# Fitting a nanobody to a DUF1871 family protein

The site on this Salinicoccus DUF1871 family protein poses a mixed chemical problem: a binder must cover hydrophobic side chains while leaving neighbouring carboxylates with water or polar partners. All structures and binding changes described here were predicted computationally, not observed.

Target: MSPEAGIELYRLISDWNPLQLQAGFDYDPEIYDAISAIYESDDVHVVSRAIQEIFNQSFETVIPLAEIDPMTEQALVLKRLYNDA

Starting nanobody: QVQLQESGGGLVEAGGSLRLSCLGSGLISSLLIVGWFRQAPGKEREFVASIRTRSDYTNYADSVKGRFTISRDNAKNTVYLQMSSLKPEDTAVYYCAGLRVGSPYVWGQGTQVTVSS

Predicted starting complex, target first:
């Protein structure tokens, strides 16, 4: 993973802020796990379910896939933009 | 539900140390993130530090890194903020806050910290 891709993916997921955390509280553990999931598959549905589970394990909250899918699509575009397949 | 109460504030000279406590009325581990915020007169409330109640993950504002340490003691149901190398600009009311599943956040009433030169 290029450093630039990591920065852009971190920013994307952090800005998404699905649980509306107060400024200063963060998702760093979940973001890094989500980035790992983004690099394990190119399938939007596979990645979105993995992200759903990451947030459920940390926050006991099941975020609807309809809310995750648009973010996952953007993440996969960023991955492909910066990666040499 | 969990209620939070801060204690340990007071007057301290610059360069000094102080430990704040955030005591939960119920299990503090039912809050997923606990943090400290502060508000100086005429300023907006700002983040100081946070800790996950179920892991070792901590986070700090840049202005306090290396001087403040957040920790928890499960046996005492308490989150601590150890403050060292205090500066006059650290003067504020310090609030403990916790993320509750399903929001809203749980806030304490605050404790005053005054750092004199």
């Amino acid at each position: 993973m290029s450093p630039e891709a990591g920065i852009e993916l971190y920013r994307l997921i952090s800005d998404w802020n699905p649980l509306q955390l107060q400024a200063g509280f963060d998702y760093d553990p979940e973001i890094y796990d989500a980035i790992s999931a983004i690099y394990e598959s190119d399938d939007v549905h596979v990645v979105s379910r993995a992200i759903q589970e990451i947030f459920n394990q940390s926050f006991e909250t099941v975020i609807p896939l309809a809310e995750i899918d648009p973010m996952t699509e953007q993440a996969l575009v960023l991955k492909r933009l910066y990666n040499d397949a | 539900q969990v209620q939070l109460q801060e204690s340990g504030g007071g007057l301290v000279e610059a360069g000094g140390s102080l430990r704040l406590s955030c005591l939960g009325s119920g299990l503090i581990s039912s809050l997923l993130i606990v943090g400290w915020f502060r508000q100086a007169p005429g300023k907006e409330r700002e983040f100081v530090a946070s800790i996950r109640t179920r892991s070792d993950y901590t986070n700090y504002a840049d202005s306090v890194k290396g001087r403040f340490t957040i920790s928890r003691d499960n046996a005492k149901n308490t989150v601590y903020l150890q403050m060292s190398s205090l500066k006059p600009e650290d003067t504020a009311v310090y609030y403990c806050a916790g993320l509750r599943v399903g929001s809203p956040y749980v806030w304490g009433q605050g404790t005053q910290v005054t750092v004199s030169s």

Numbering is sequential along each chain. Initially, the binder's I33, F37, F47, S50 and Y105 surrounded target F25, while its L32, I33 and L99 met target F59. In CDR2, R52, R54, Y57 and N59 engaged the target's acidic residues.

## 1. Y57→W/Y105→W

The pair Y57→W/Y105→W was predicted to underperform the running best, the starting design, by far. Y57 had hydrogen-bonded to target D26 and D28, and Y105 in CDR3 to the target's Q22 backbone. Tryptophan is larger and lacks a hydroxyl, but no reliable complex emerged to show which change mattered.

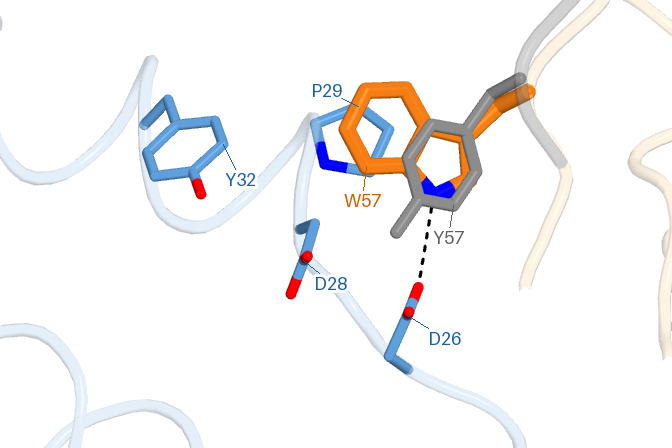
Y57→W beside target D26, D28, P29 and Y32, with the old side chain gray, the new one orange and target residues blue. Throughout, dashed lines are the polar contacts of just the one model drawn; the discussion ignores those that don't recur across predictions.

## 2. G35→P/L99→V

Once G35→P/L99→V was introduced, the modelled interaction weakened. Both new residues touched target F25, but CDR3 position 99 lost target L21 and F59. Valine's shorter reach or proline's constraint on the CDR1 backbone could have been responsible.

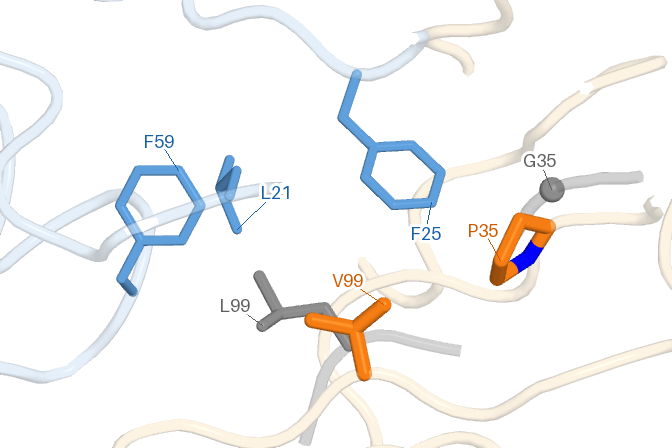
G35→P/L99→V near target L21, F25 and F59.

## 3. N59→V

N59→V was computed to be affinity-reducing. The CDR2 asparagine had hydrogen-bonded to target D26 and the G24 backbone. Valine, whose side chain cannot form such bonds, only grazed them, suggesting a need for polarity here.

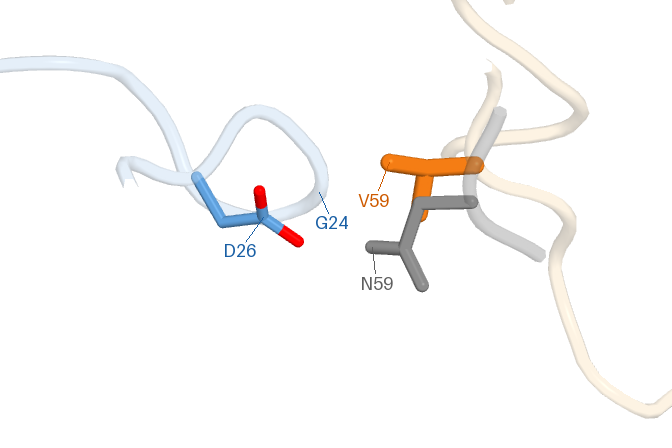
N59→V beside target G24 and D26.

## 4. I33→V/G35→Y

The predicted consequence of I33→V/G35→Y was greatly weakened binding. In CDR1, position 33 lost target F25 and F59. Y35 gained a hydrogen bond to target D26, but binder F37 and S50 also lost F25, as though the added ring had crowded it out.

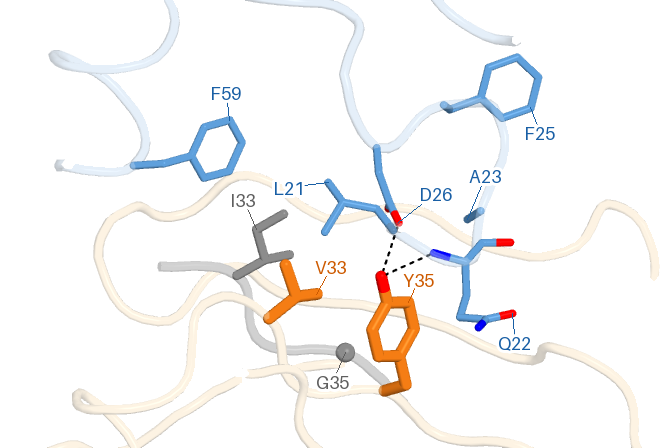
I33→V/G35→Y with target residues including F25, D26 and F59.

## 5. G35→S/S50→R

With G35→S/S50→R, the modelled complex seemed far more loosely bound. S50 in CDR2 had rested against target F25, which G35 just brushed. Larger residues may have left that ring too little room, although the new arrangement was uncertain.

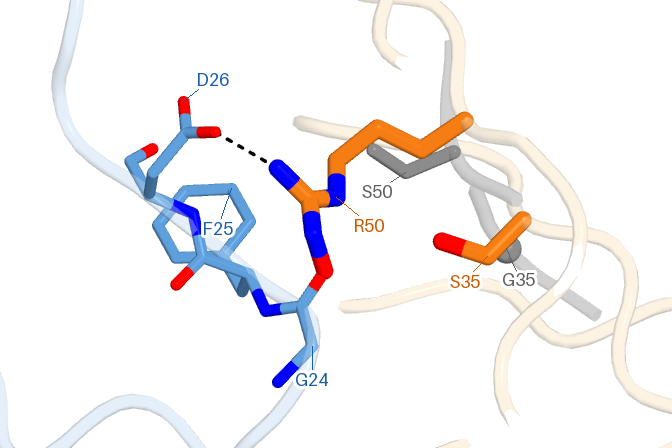
G35→S/S50→R near target G24, F25 and D26.

## 6. R52→K/Y105→V

R52→K/Y105→V fell far behind the running best in the prediction. R52 had formed a salt bridge with target E30, bonded to the D26 backbone and lain against P29. Lysine keeps the charge without arginine's branched hydrogen-bonding group, and valine lacks the ring that had covered target Q22 and F25. Without a dependable structure, either loss remained a plausible cause.

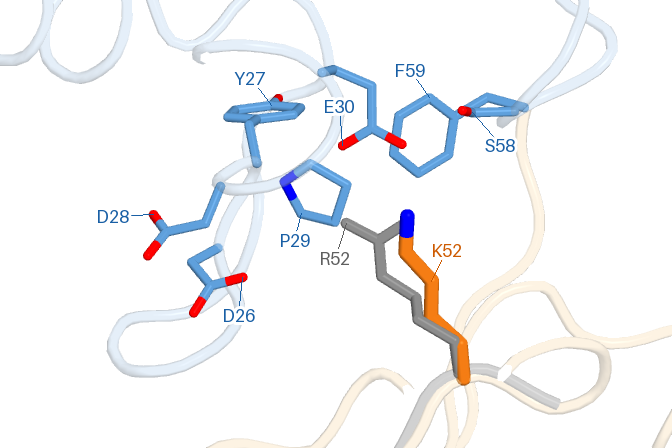
R52→K laid onto the earlier pose, near target D26, P29 and E30.

## 7. R52→N

Once R52→N was made, the predicted interaction weakened sharply. The binder could not be placed reliably, but this single change implicated position 52 directly. A short, neutral amide presumably could not replace arginine's link between the target's D26 backbone and E30 carboxylate.

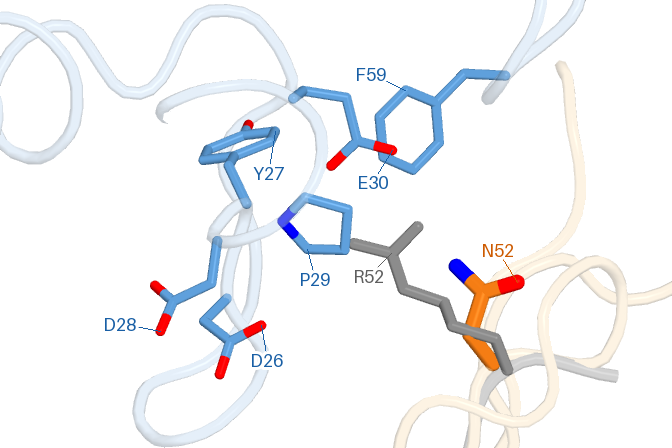
R52→N laid onto the earlier pose, near target D26, P29 and E30.

## 8. I28→T/L32→A

I28→T/L32→A was affinity-enhancing in the model and became the running best. In CDR1, A32 still touched target F59, while position 28 made no lasting contact before or after. V101 in CDR3 newly reached target L19 and T61. Trimming CDR1 may have let the binder settle closer, though neither change was tested alone.

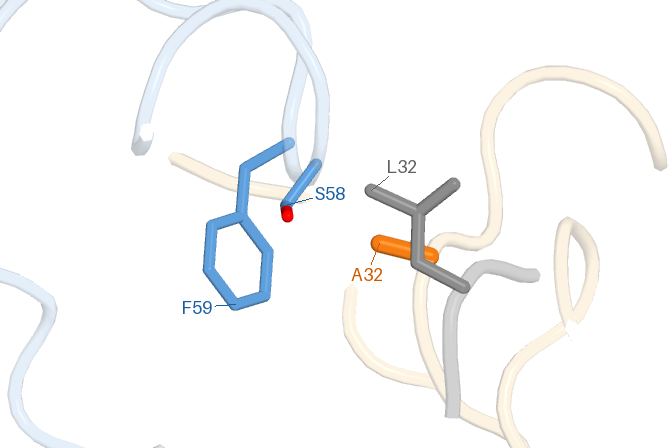
L32→A beside target S58 and F59.

## 9. I33→V/Y105→T

The expected consequence of I33→V/Y105→T was much weaker binding. V33 kept target F25 but lost F59. T105 gave up tyrosine's contact with target F25 and its hydrogen bond to the Q22 backbone. Together, the smaller side chains probably left the hydrophobic patch poorly covered.

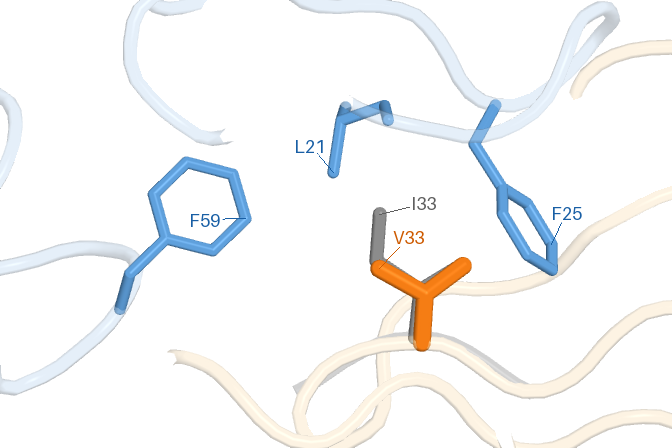
I33→V among target L21, F25 and F59.

## 10. D56→T/R100→L

With D56→T/R100→L, the computed complex seemed about as tightly bound, and the changes were not kept. Neither CDR2 position 56 nor CDR3 position 100 steadily touched the target before or after, which may explain why removing their charges mattered little. Binder L99 lost target L21 without evident net cost.

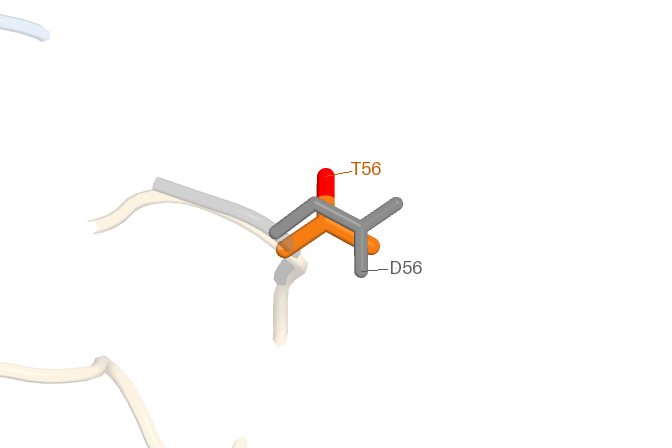
D56→T, with no target residue close enough to draw.

## 11. S50→N/L99→F

S50→N/L99→F was predicted to outperform the running best and replaced it. N50 exchanged serine's contact with target F25 for hydrogen bonds to D26 and the G24 backbone. F99 spanned target L19, L21, F25 and F59, where leucine had reached only L21 and F59. Nearby, binder R54 gained a bond to the target's S58 backbone, and binder Y57 switched its bond from target D26 to D28. Both the amide and the broad ring appeared to suit their surroundings, but this candidate could not separate their contributions.

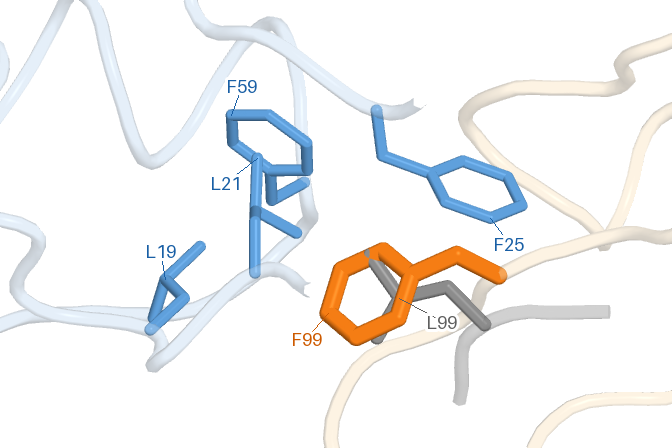
L99→F among target L19, L21, F25 and F59.

## 12. V101→R

Once V101→R was introduced, the computed interaction weakened greatly. Valine had nestled against target L19, F59 and T61, whereas arginine only skimmed T61. Despite the target's acidity, this spot apparently preferred a compact hydrophobic group to a long, charged one.

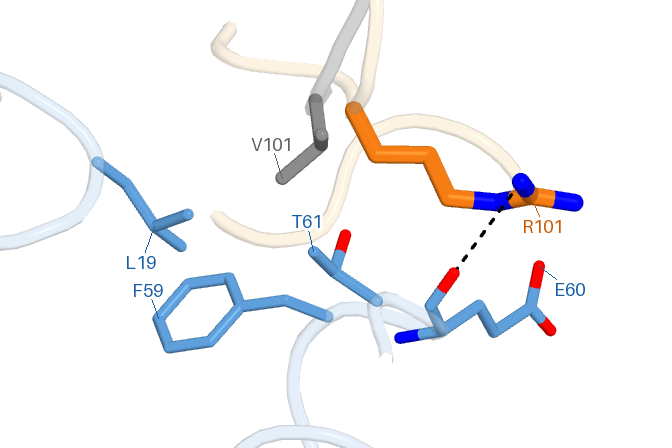
V101→R near target L19, F59, E60 and T61.

## 13. Y57→W

Y57→W alone was predicted to be affinity-enhancing and was carried forward. Tryptophan surrendered the hydrogen bond to target D28 but still lay against D28 and P29 and now reached Y32. Its broader surface probably outweighed the lost bond. This cast suspicion on Y105→W in candidate 1, although the rest of the binder had changed since.

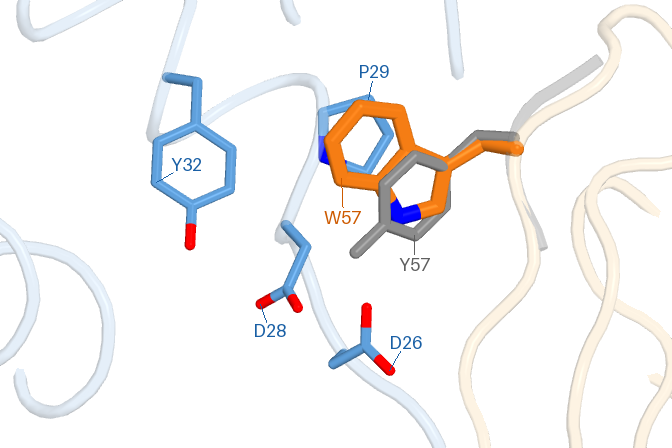
Y57→W beside target D26, D28, P29 and Y32.

## 14. R52→Y/V101→R

The modelled consequence of R52→Y/V101→R was severely weakened binding. No trustworthy arrangement was found. Tyrosine could not retain the salt bridge to target E30, and arginine at 101 had already disrupted packing against target L19 and F59, so both may have contributed.

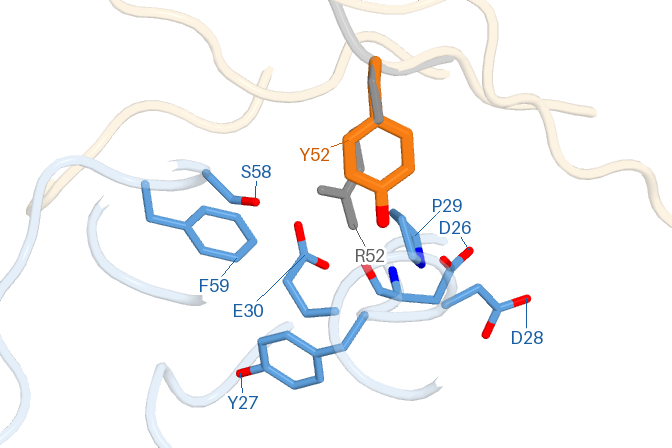
R52→Y laid onto the earlier pose, near target D26, P29 and E30.

## 15. N50→S/V101→R

With N50→S/V101→R, the predicted complex seemed much more loosely bound. Serine returned to target F25 without asparagine's bonds to G24 and D26. R101 lost target L19 and scarcely met F59, E60 or T61, forming no salt bridge to compensate.

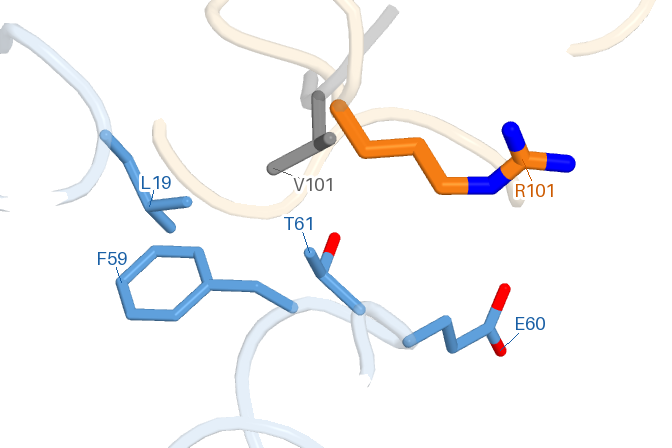
V101→R beside target L19, F59, E60 and T61.

## 16. N50→S

N50→S alone underperformed the running best in the model. The bonds to target G24 and D26 disappeared again, as did binder N59's bond to target D28. Added packing on target L21 and F25 apparently did not compensate. This reversal supported a contribution from N50 itself, and its smaller penalty suggested that V101→R had deepened the preceding loss.

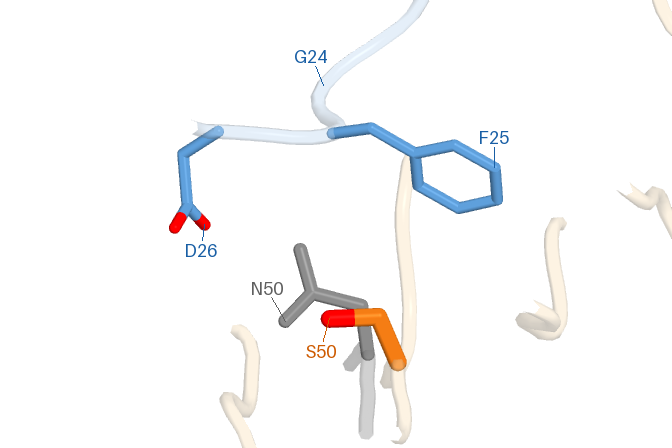
N50→S near target G24, F25 and D26.

## The resulting design

Candidate 13 was the overall best, carrying I28→T/L32→A/S50→N/Y57→W/L99→F. It was predicted to bind far better than the start, with a confidently modelled interface.

Final nanobody: QVQLQESGGGLVEAGGSLRLSCLGSGLTSSLAIVGWFRQAPGKEREFVANIRTRSDWTNYADSVKGRFTISRDNAKNTVYLQMSSLKPEDTAVYYCAGFRVGSPYVWGQGTQVTVSS

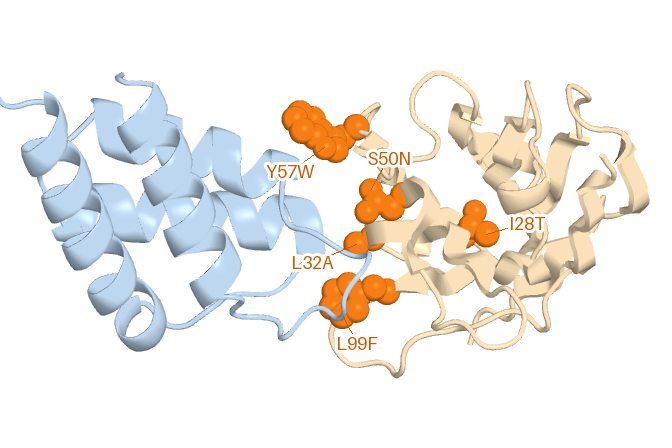
The final complex, with the target pale blue, the binder pale orange and the changed side chains as orange spheres.

## What this target wants

The predictions favored hydrophobic coverage of target L19, L21, F25 and F59, supplied by the binder's aliphatic I33 and V101 and aromatic F37, F99 and Y105. A small side chain sufficed at binder position 32. Along target G24 to Y32, they favored hydrogen-bonding amides at binder positions 50 and 59, arginine at 52 and a broad ring at 57. Binder R54 paired with target E60, though it was never varied.

The predictions argued against replacing binder R52, removing either amide or placing arginine at 101. Enlarging G35, shortening I33 and replacing Y105 also looked unfavorable, but were examined only in paired changes. Positive charge appeared useful where it met a target carboxylate, and costly where it displaced hydrophobic packing.